The target is antigen 43 (Ag43), an autotransporter of Escherichia coli.

Target sequence: MEGKADNVVLENGGRLDVLTGHTATNTRVDDGGTLDVRNGGTATTVSMGNGGVLLADSGAAVSGTRSDGKAFSIGGGQADALMLEKAVHSR

Starting antibody Fv, with heavy (H:) and light (L:) chains each numbered sequentially: VH: EVQLVQSGGGLVKPGGSLRLSCAASGITYRILYQSWVRQAPGKGLEWVSVIFIGGVTNYADSVKGRFTISRDNSKNTLYLQMNSLRAEDTAVYYCARYDVDPETGDLTGYWGQGTLVTVSS VL: DIQMTQSPSSLSASVGDRVTITCRASQSIFNFLNWYQQKPGKAPKLLIYAASNLASGVPSRFSGSGSETEFTLTISSLHPDDFATYYCQQTGSNLKFTFGQGTKVEIK

Modelled complex:
Amino acid sequence: MEGKADNVVLENGGRLDVLTGHTATNTRVDDGGTLDVRNGGTATTVSMGNGGVLLADSGAAVSGTRSDGKAFSIGGGQADALMLEKAVHSR
Amino acid sequence: EVQLVQSGGGLVKPGGSLRLSCAASGITYRILYQSWVRQAPGKGLEWVSVIFIGGVTNYADSVKGRFTISRDNSKNTLYLQMNSLRAEDTAVYYCARYDVDPETGDLTGYWGQGTLVTVSS
Amino acid sequence: DIQMTQSPSSLSASVGDRVTITCRASQSIFNFLNWYQQKPGKAPKLLIYAASNLASGVPSRFSGSGSETEFTLTISSLHPDDFATYYCQQTGSNLKFTFGQGTKVEIK
């Protein structure tokens, strides 16, 4: 998907790539789904389900809720972002 | 303890401009998003604007094109630039900040005490 | 746009009562719903985020449930401190974080 993606549900092999300068909003990532946010990409209001996959480059900004319903925020120039980005950065 | 200190309100004539500021003090966690919310006298809460960590923003239709949300990371301060003000913009304006603890995922909501903006001839 | 409708607009209750407030969205918002408490002259306080998660420091007598279009805030046993106005807010689908109209909880 190019540019913007809103209200997408990813499951069963579904994949969304958020490229540099692009945004995704309100993305649900369920079992078998993958959200991949590249350097300079942004994904907000992400809802992670059990078995969903989130990939984030070191320069990505991603925020939303975990599968247990708690919050997460990765990147975006924040002081503690480096540790969390390394934990998600597996490419 | 985190506190949000608001400033910049006041009385302004229709068509005028104001800039609201909301400075965070204390040690903060990771921002999930920040928001402006207003409340006209005797009325309920009305969402005004949001800004996310990646710089994604949005606005209520009633203020789109007239108001701009922004953030200065070096000053840990959120702004609302309000242009072309109208009588119906009269309200108490609250800033809100939602932080996530990266260890636990717990969310903490911080709110300023509000700033009155009065738009009157 | 997504309309958020709270029910009831107001209610009277006694200390110790179980109180429920409902919030209905005009279209699905998954679980992207917050609940707030506001007392006169004060800023709102976040109670519940993502439909069912207690915000940090909120007493366990508050709980949230629901998904998609219908959501409930429950106070299991009302305390004197709980007489206030409560708002729901959707925080998802169109990034227009609209509030419900509010529910005033008054002492009986």

All structures and binding effects described here are computed, not measured.

## Design 1: H:Ile53

The mutant has leucine in place of H:Ile53; predicted binding is roughly preserved. In CDR-H2, isoleucine rests against target Ala61 and Ser63, whereas leucine meets the target loop at Gly75 and Gly76. H:Ile31 also loses a backbone hydrogen bond to target Gln78. Moving the side-chain branch seems to trade one patch for another, and the starting design remains the baseline.

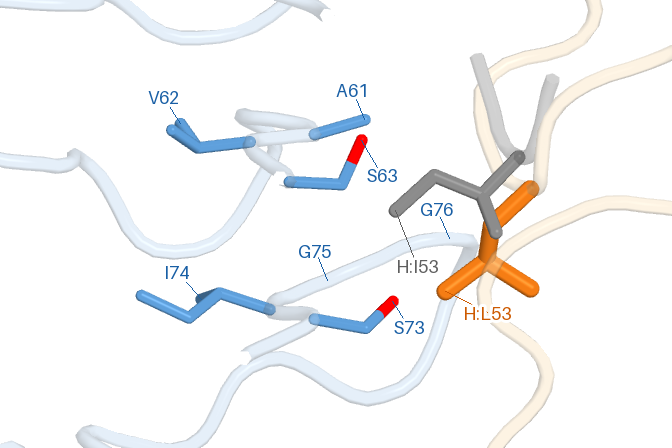
Leucine (orange) in place of H:Ile53 (gray), with target Ala61, Ser63, Gly75 and Gly76 (blue). Dashes in these pictures mark polar contacts in a single prediction; the discussion ignores those that don't recur across predictions.

## Design 2: L:Phe30

Leucine in place of L:Phe30 leaves the modelled complex about as stable as before. The CDR-L1 phenylalanine lies against target Arg28, while the smaller leucine only grazes that residue and Asn26. The lighter contact carries no evident cost or benefit, so phenylalanine stays.

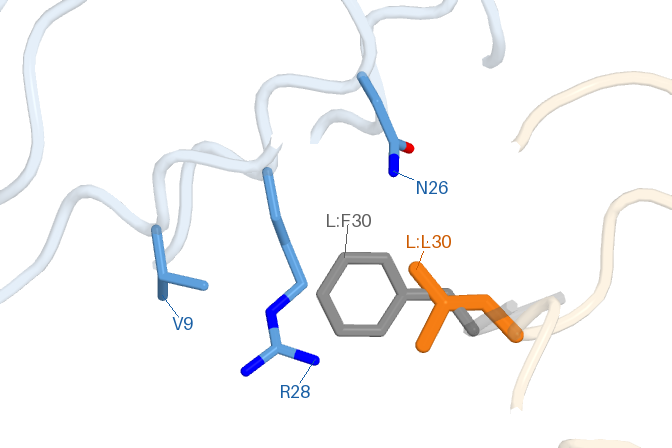
Leucine in place of L:Phe30, with target Val9, Asn26 and Arg28.

## Design 3: H:Leu32

With tyrosine in place of H:Leu32, engagement with the target is predicted to intensify. This CDR-H1 position keeps its contact with target Ser63 and now reaches Gly64 and Phe72, probably because a broad ring covers the strands better than leucine does. Elsewhere, gains include a hydrogen bond from L:Ser93 to target Asp6, and losses include one from the H:Thr104 backbone to target Arg66. The design becomes the baseline.

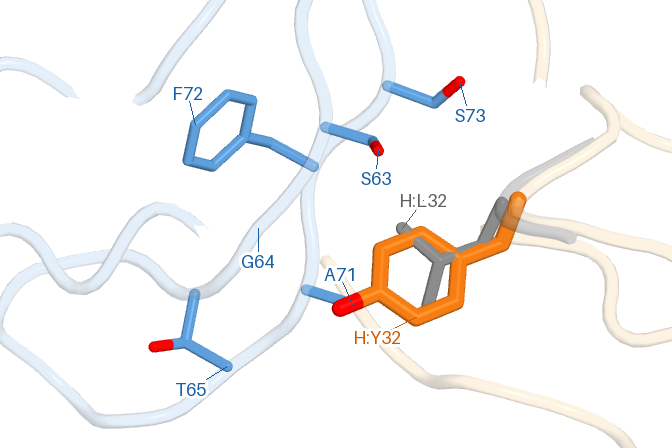
Tyrosine in place of H:Leu32, with target Ser63, Gly64 and Phe72.

## Design 4: H:Arg30, H:Gly105 and H:Leu107

This mutant has lysine in place of H:Arg30, phenylalanine in place of H:Gly105 and valine in place of H:Leu107; predicted binding is greatly diminished. No reliable binding arrangement emerges. In the baseline, the arginine contacts target Gln78 through Asp80, while both CDR-H3 residues meet target Ala71, glycine through a hydrogen bond between backbones and leucine through packing. A ring may crowd this close approach, but the three effects cannot be separated. None of the replacements is kept.

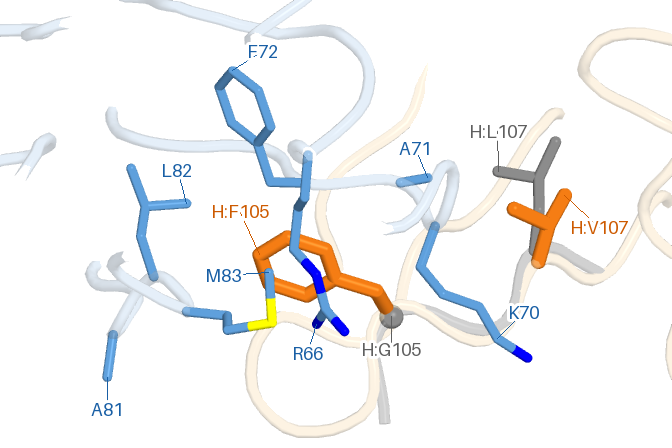
Phenylalanine in place of H:Gly105 and valine in place of H:Leu107, overlaid on the baseline pose with target Lys70, Ala71 and Phe72.

## Design 5: H:Gly105

Tryptophan in place of H:Gly105 is predicted to destabilize the complex severely. This replacement alone leaves the antibody without a dependable placement. Glycine has no side chain and unusual conformational freedom, either of which may let its backbone pair with that of target Ala71. The baseline keeps it.

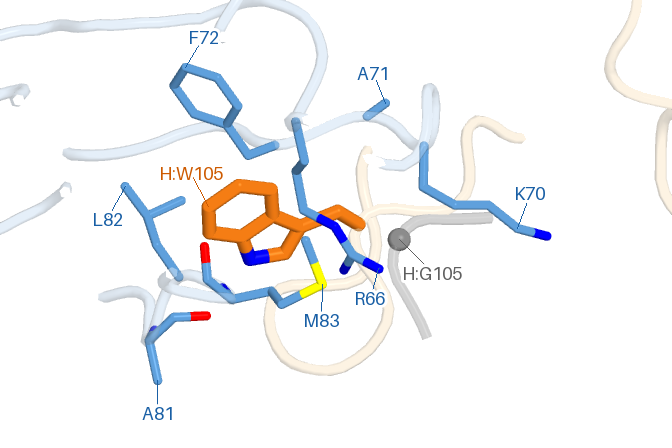
Tryptophan in place of H:Gly105, overlaid on the baseline pose with target Arg66, Ala71 and Met83.

## Design 6: H:Arg30

With tyrosine in place of H:Arg30, predicted engagement fades. Arginine runs along target Gln78, Ala79 and Asp80 and hydrogen bonds to the Ala79 backbone; tyrosine retains only the Gln78 contact. Packing shifts elsewhere, and L:Ser93 loses its bond to target Asp6. The rigid ring may fit this site poorly, which need not mean that a charge is required. The baseline stands.

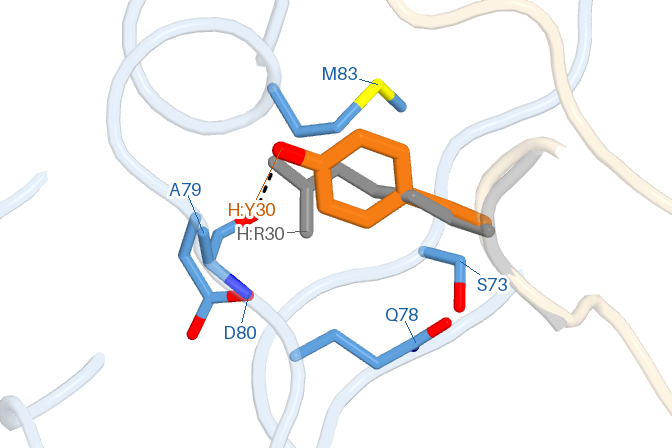
Tyrosine in place of H:Arg30, with target Gln78, Ala79 and Asp80.

## Design 7: H:Asp106

The mutant carries glutamine in place of H:Asp106; computed binding is sharply diminished. The CDR-H3 aspartate forms a salt bridge with target Lys70, which the longer, neutral glutamine cannot reproduce. Losing that charge pair is a plausible cause, although the variant's structure is too uncertain to confirm it. Aspartate stays.

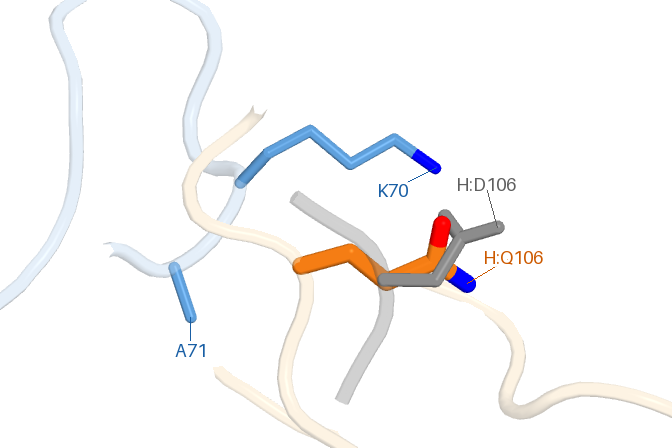
Glutamine in place of H:Asp106, overlaid on the baseline pose with target Lys70 and Ala71.

## Design 8: H:Ile31

Leucine in place of H:Ile31 stabilizes the modelled complex. The CDR-H1 backbone here keeps its hydrogen bond to target Ser73 but loses the one to Gln78, so local contacts do not explain the gain. The benefit may be indirect, since H:Tyr32, H:Val100 and H:Pro102 gain packing against target Ala71, Met83 and Ala79, respectively. Leucine enters the baseline.

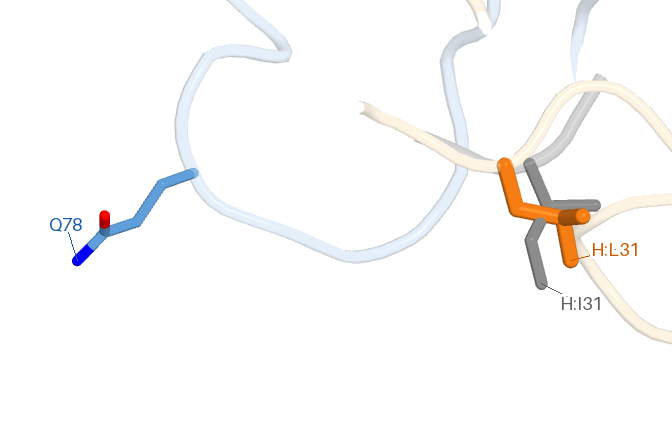
Leucine in place of H:Ile31, with target Gln78.

## Design 9: L:Asn94

With tyrosine in place of L:Asn94, engagement is expected to weaken. In CDR-L3, the asparagine's backbone hydrogen bonds to target Asp6 and Thr25. Tyrosine holds only Asp6, and the backbone bond from L:Ser28 to target Asn26 also disappears. The bulky ring may nudge the light-chain loops out of register, and it is not kept.

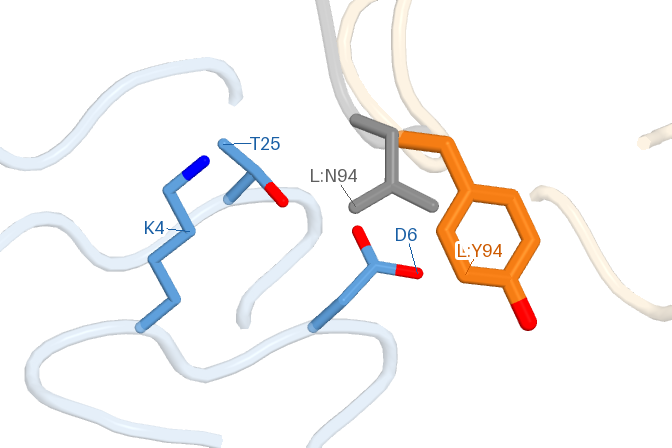
Tyrosine in place of L:Asn94, with target Lys4, Asp6 and Thr25.

## Design 10: H:Arg30, H:Phe52 and L:Thr91

This mutant has isoleucine in place of H:Arg30, tryptophan in place of H:Phe52 and isoleucine in place of L:Thr91; predicted binding is enhanced. H:Ile30 rests on target Ser73, giving up arginine's hydrogen bonds and the salt bridge it makes to target Asp80 in this baseline. In CDR-H2, tryptophan extends the contact with target Thr44 to Thr45 and Ser63. In CDR-L3, isoleucine settles against target Thr45, which threonine only brushed. Broader packing may outweigh the polar losses, though no single replacement can take the credit. All three are carried forward.

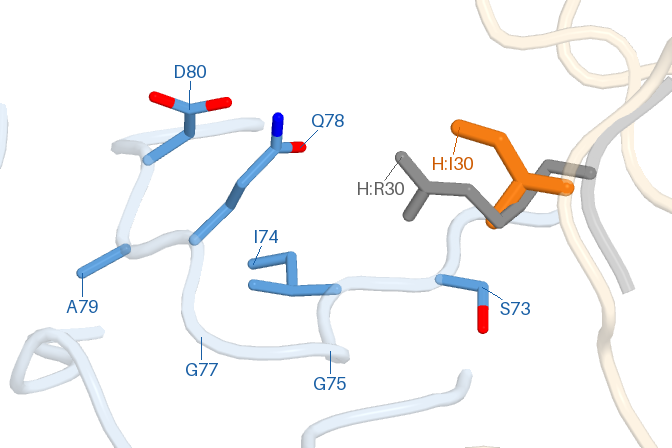
Isoleucine in place of H:Arg30, with target Ser73, Gln78 and Asp80.

## Design 11: H:Gly105 and L:Ile91

Tryptophan in place of H:Gly105, together with asparagine in place of L:Ile91, is predicted to destabilize the complex greatly. No trustworthy structure results. The replacements put at risk the backbone bond to target Ala71 and the packing against target Thr45. Tryptophan alone is damaging in design 5 and may suffice here, leaving asparagine's effect unknown. Neither is kept.

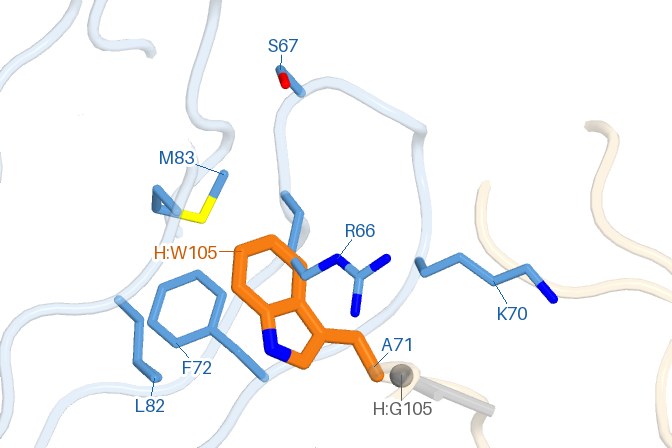
Tryptophan in place of H:Gly105, overlaid on the baseline pose with target Arg66, Lys70 and Ala71.

## Design 12: H:Asn58 and L:Asn31

With glycine in place of H:Asn58 and histidine in place of L:Asn31, predicted engagement intensifies. The CDR-H2 position makes no lasting target contact before or after. In CDR-L1, histidine preserves asparagine's hydrogen bond to target Thr65 and adds packing against it, while elsewhere H:Ile30 leaves target Ser73. A ring that both bonds and packs could explain the gain, but glycine may contribute indirectly. Both join the baseline.

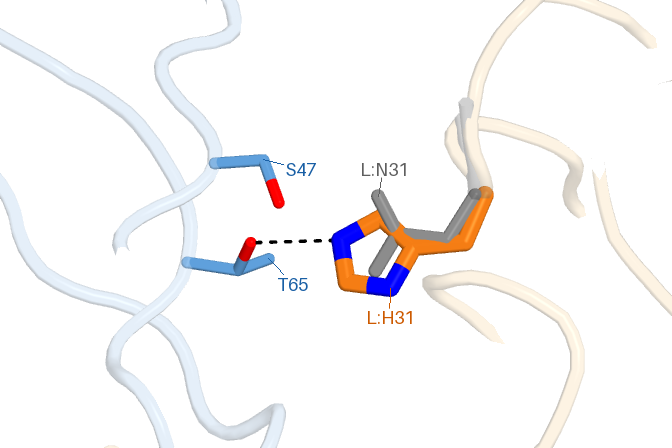
Histidine in place of L:Asn31, with target Ser47 and Thr65.

## Design 13: H:Glu103

The mutant has aspartate in place of H:Glu103; computed binding is essentially preserved. The CDR-H3 glutamate only skims the target's helical residues Leu82 and Lys86. Aspartate keeps the charge and gains a backbone hydrogen bond to Lys86, apparently of little net value. The baseline is unchanged.

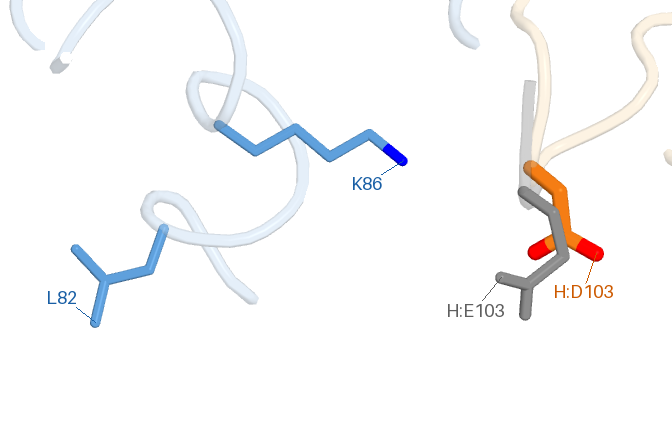
Aspartate in place of H:Glu103, with target Leu82 and Lys86.

## Design 14: H:Trp52, H:Val100 and L:Ser28

Asparagine in place of H:Trp52, leucine in place of H:Val100 and glutamine in place of L:Ser28 together strongly destabilize the predicted complex. The antibody can no longer be placed with confidence. In the baseline, tryptophan covers target Thr44, Thr45 and Ser63, the CDR-H3 valine fits against target Ala71, Phe72 and Met83, and serine scarcely reaches target Asn7. Lost aromatic surface or crowding by leucine could be responsible, but neither is isolated. All three are discarded.

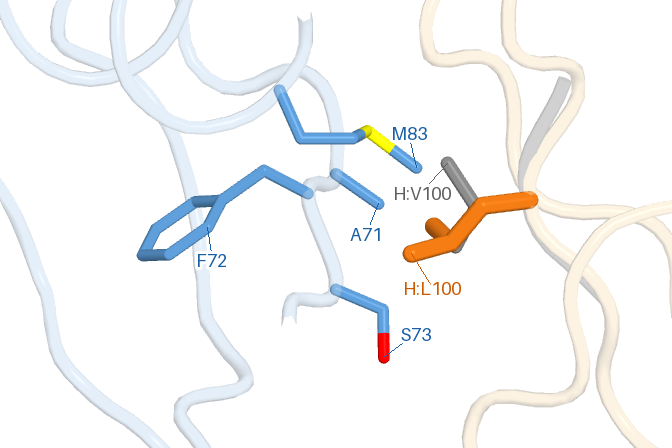
Leucine in place of H:Val100, overlaid on the baseline pose with target Ala71, Phe72 and Met83.

## Design 15: L:Phe30 and L:Ser93

With arginine in place of L:Phe30 and threonine in place of L:Ser93, predicted engagement fades sharply. Phenylalanine spans target Asn7, Val9 and Asn26 through Arg28. Arginine instead concentrates its bonding and packing on Asn26 and brings a positive charge near target Arg28, whose salt bridge with framework residue L:Glu68 is lost. Threonine touches target Asn26 but lacks serine's hydrogen bond to Asp6. Repulsion, reduced packing and the missing bond may all contribute, and the baseline stands.

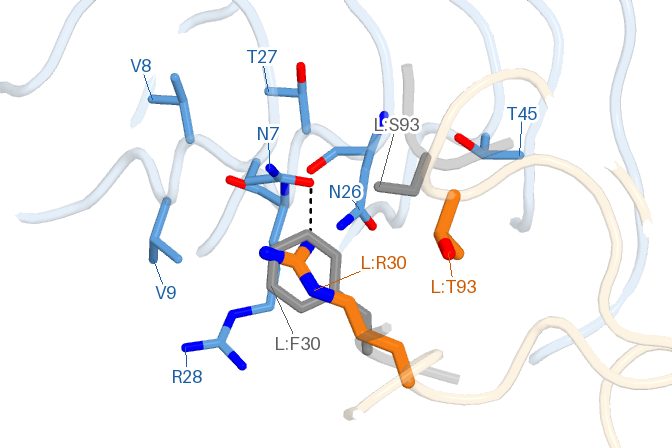
Arginine in place of L:Phe30 and threonine in place of L:Ser93, with target Asn7, Val9, Asn26 and Arg28.

## What the predictions favor

Design 12 is the best overall, with predicted binding far better than that of the starting antibody. It carries H:Ile30, H:Leu31, H:Tyr32, H:Trp52, H:Gly58, L:His31 and L:Ile91.

Final sequence: VH: EVQLVQSGGGLVKPGGSLRLSCAASGITYILYYQSWVRQAPGKGLEWVSVIWIGGVTGYADSVKGRFTISRDNSKNTLYLQMNSLRAEDTAVYYCARYDVDPETGDLTGYWGQGTLVTVSS VL: DIQMTQSPSSLSASVGDRVTITCRASQSIFHFLNWYQQKPGKAPKLLIYAASNLASGVPSRFSGSGSETEFTLTISSLHPDDFATYYCQQIGSNLKFTFGQGTKVEIK

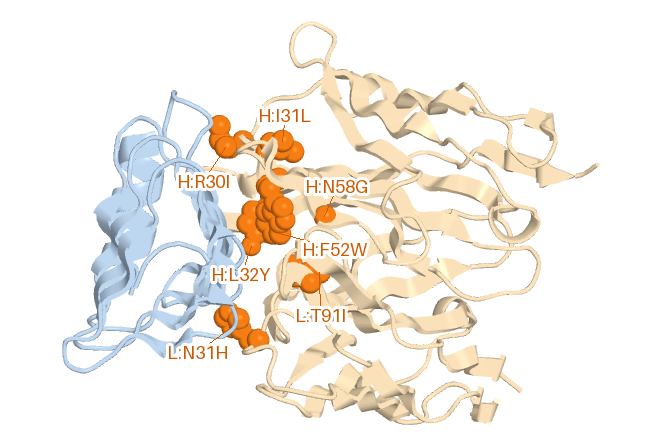
The final complex, with the target pale blue, the antibody pale orange and side chains that differ from the start as orange spheres.

The predictions favor broad side chains over the small residues of the target's strands. The clearest case is H:Tyr32 on target Ser63 and Gly64, and its neighbor H:Leu31 also helps as a single replacement. H:Trp52 and L:Ile91 around target Thr45, and L:His31 on target Thr65, fit the same pattern, although they, like H:Ile30 and H:Gly58, are supported only in combination.

In CDR-H3, the predictions favor keeping H:Gly105 against the backbone of target Ala71, the acidic H:Asp106 opposite target Lys70, and perhaps the compact H:Val100 beside target Phe72. On the light chain, they favor the nonpolar L:Phe30 near target Arg28 and the small, polar L:Ser93 and L:Asn94 near target Asp6. They argue against bulk at H:Gly105, neutralizing H:Asp106, tyrosine at H:30 or L:94 and, less certainly, a positive charge beside target Arg28.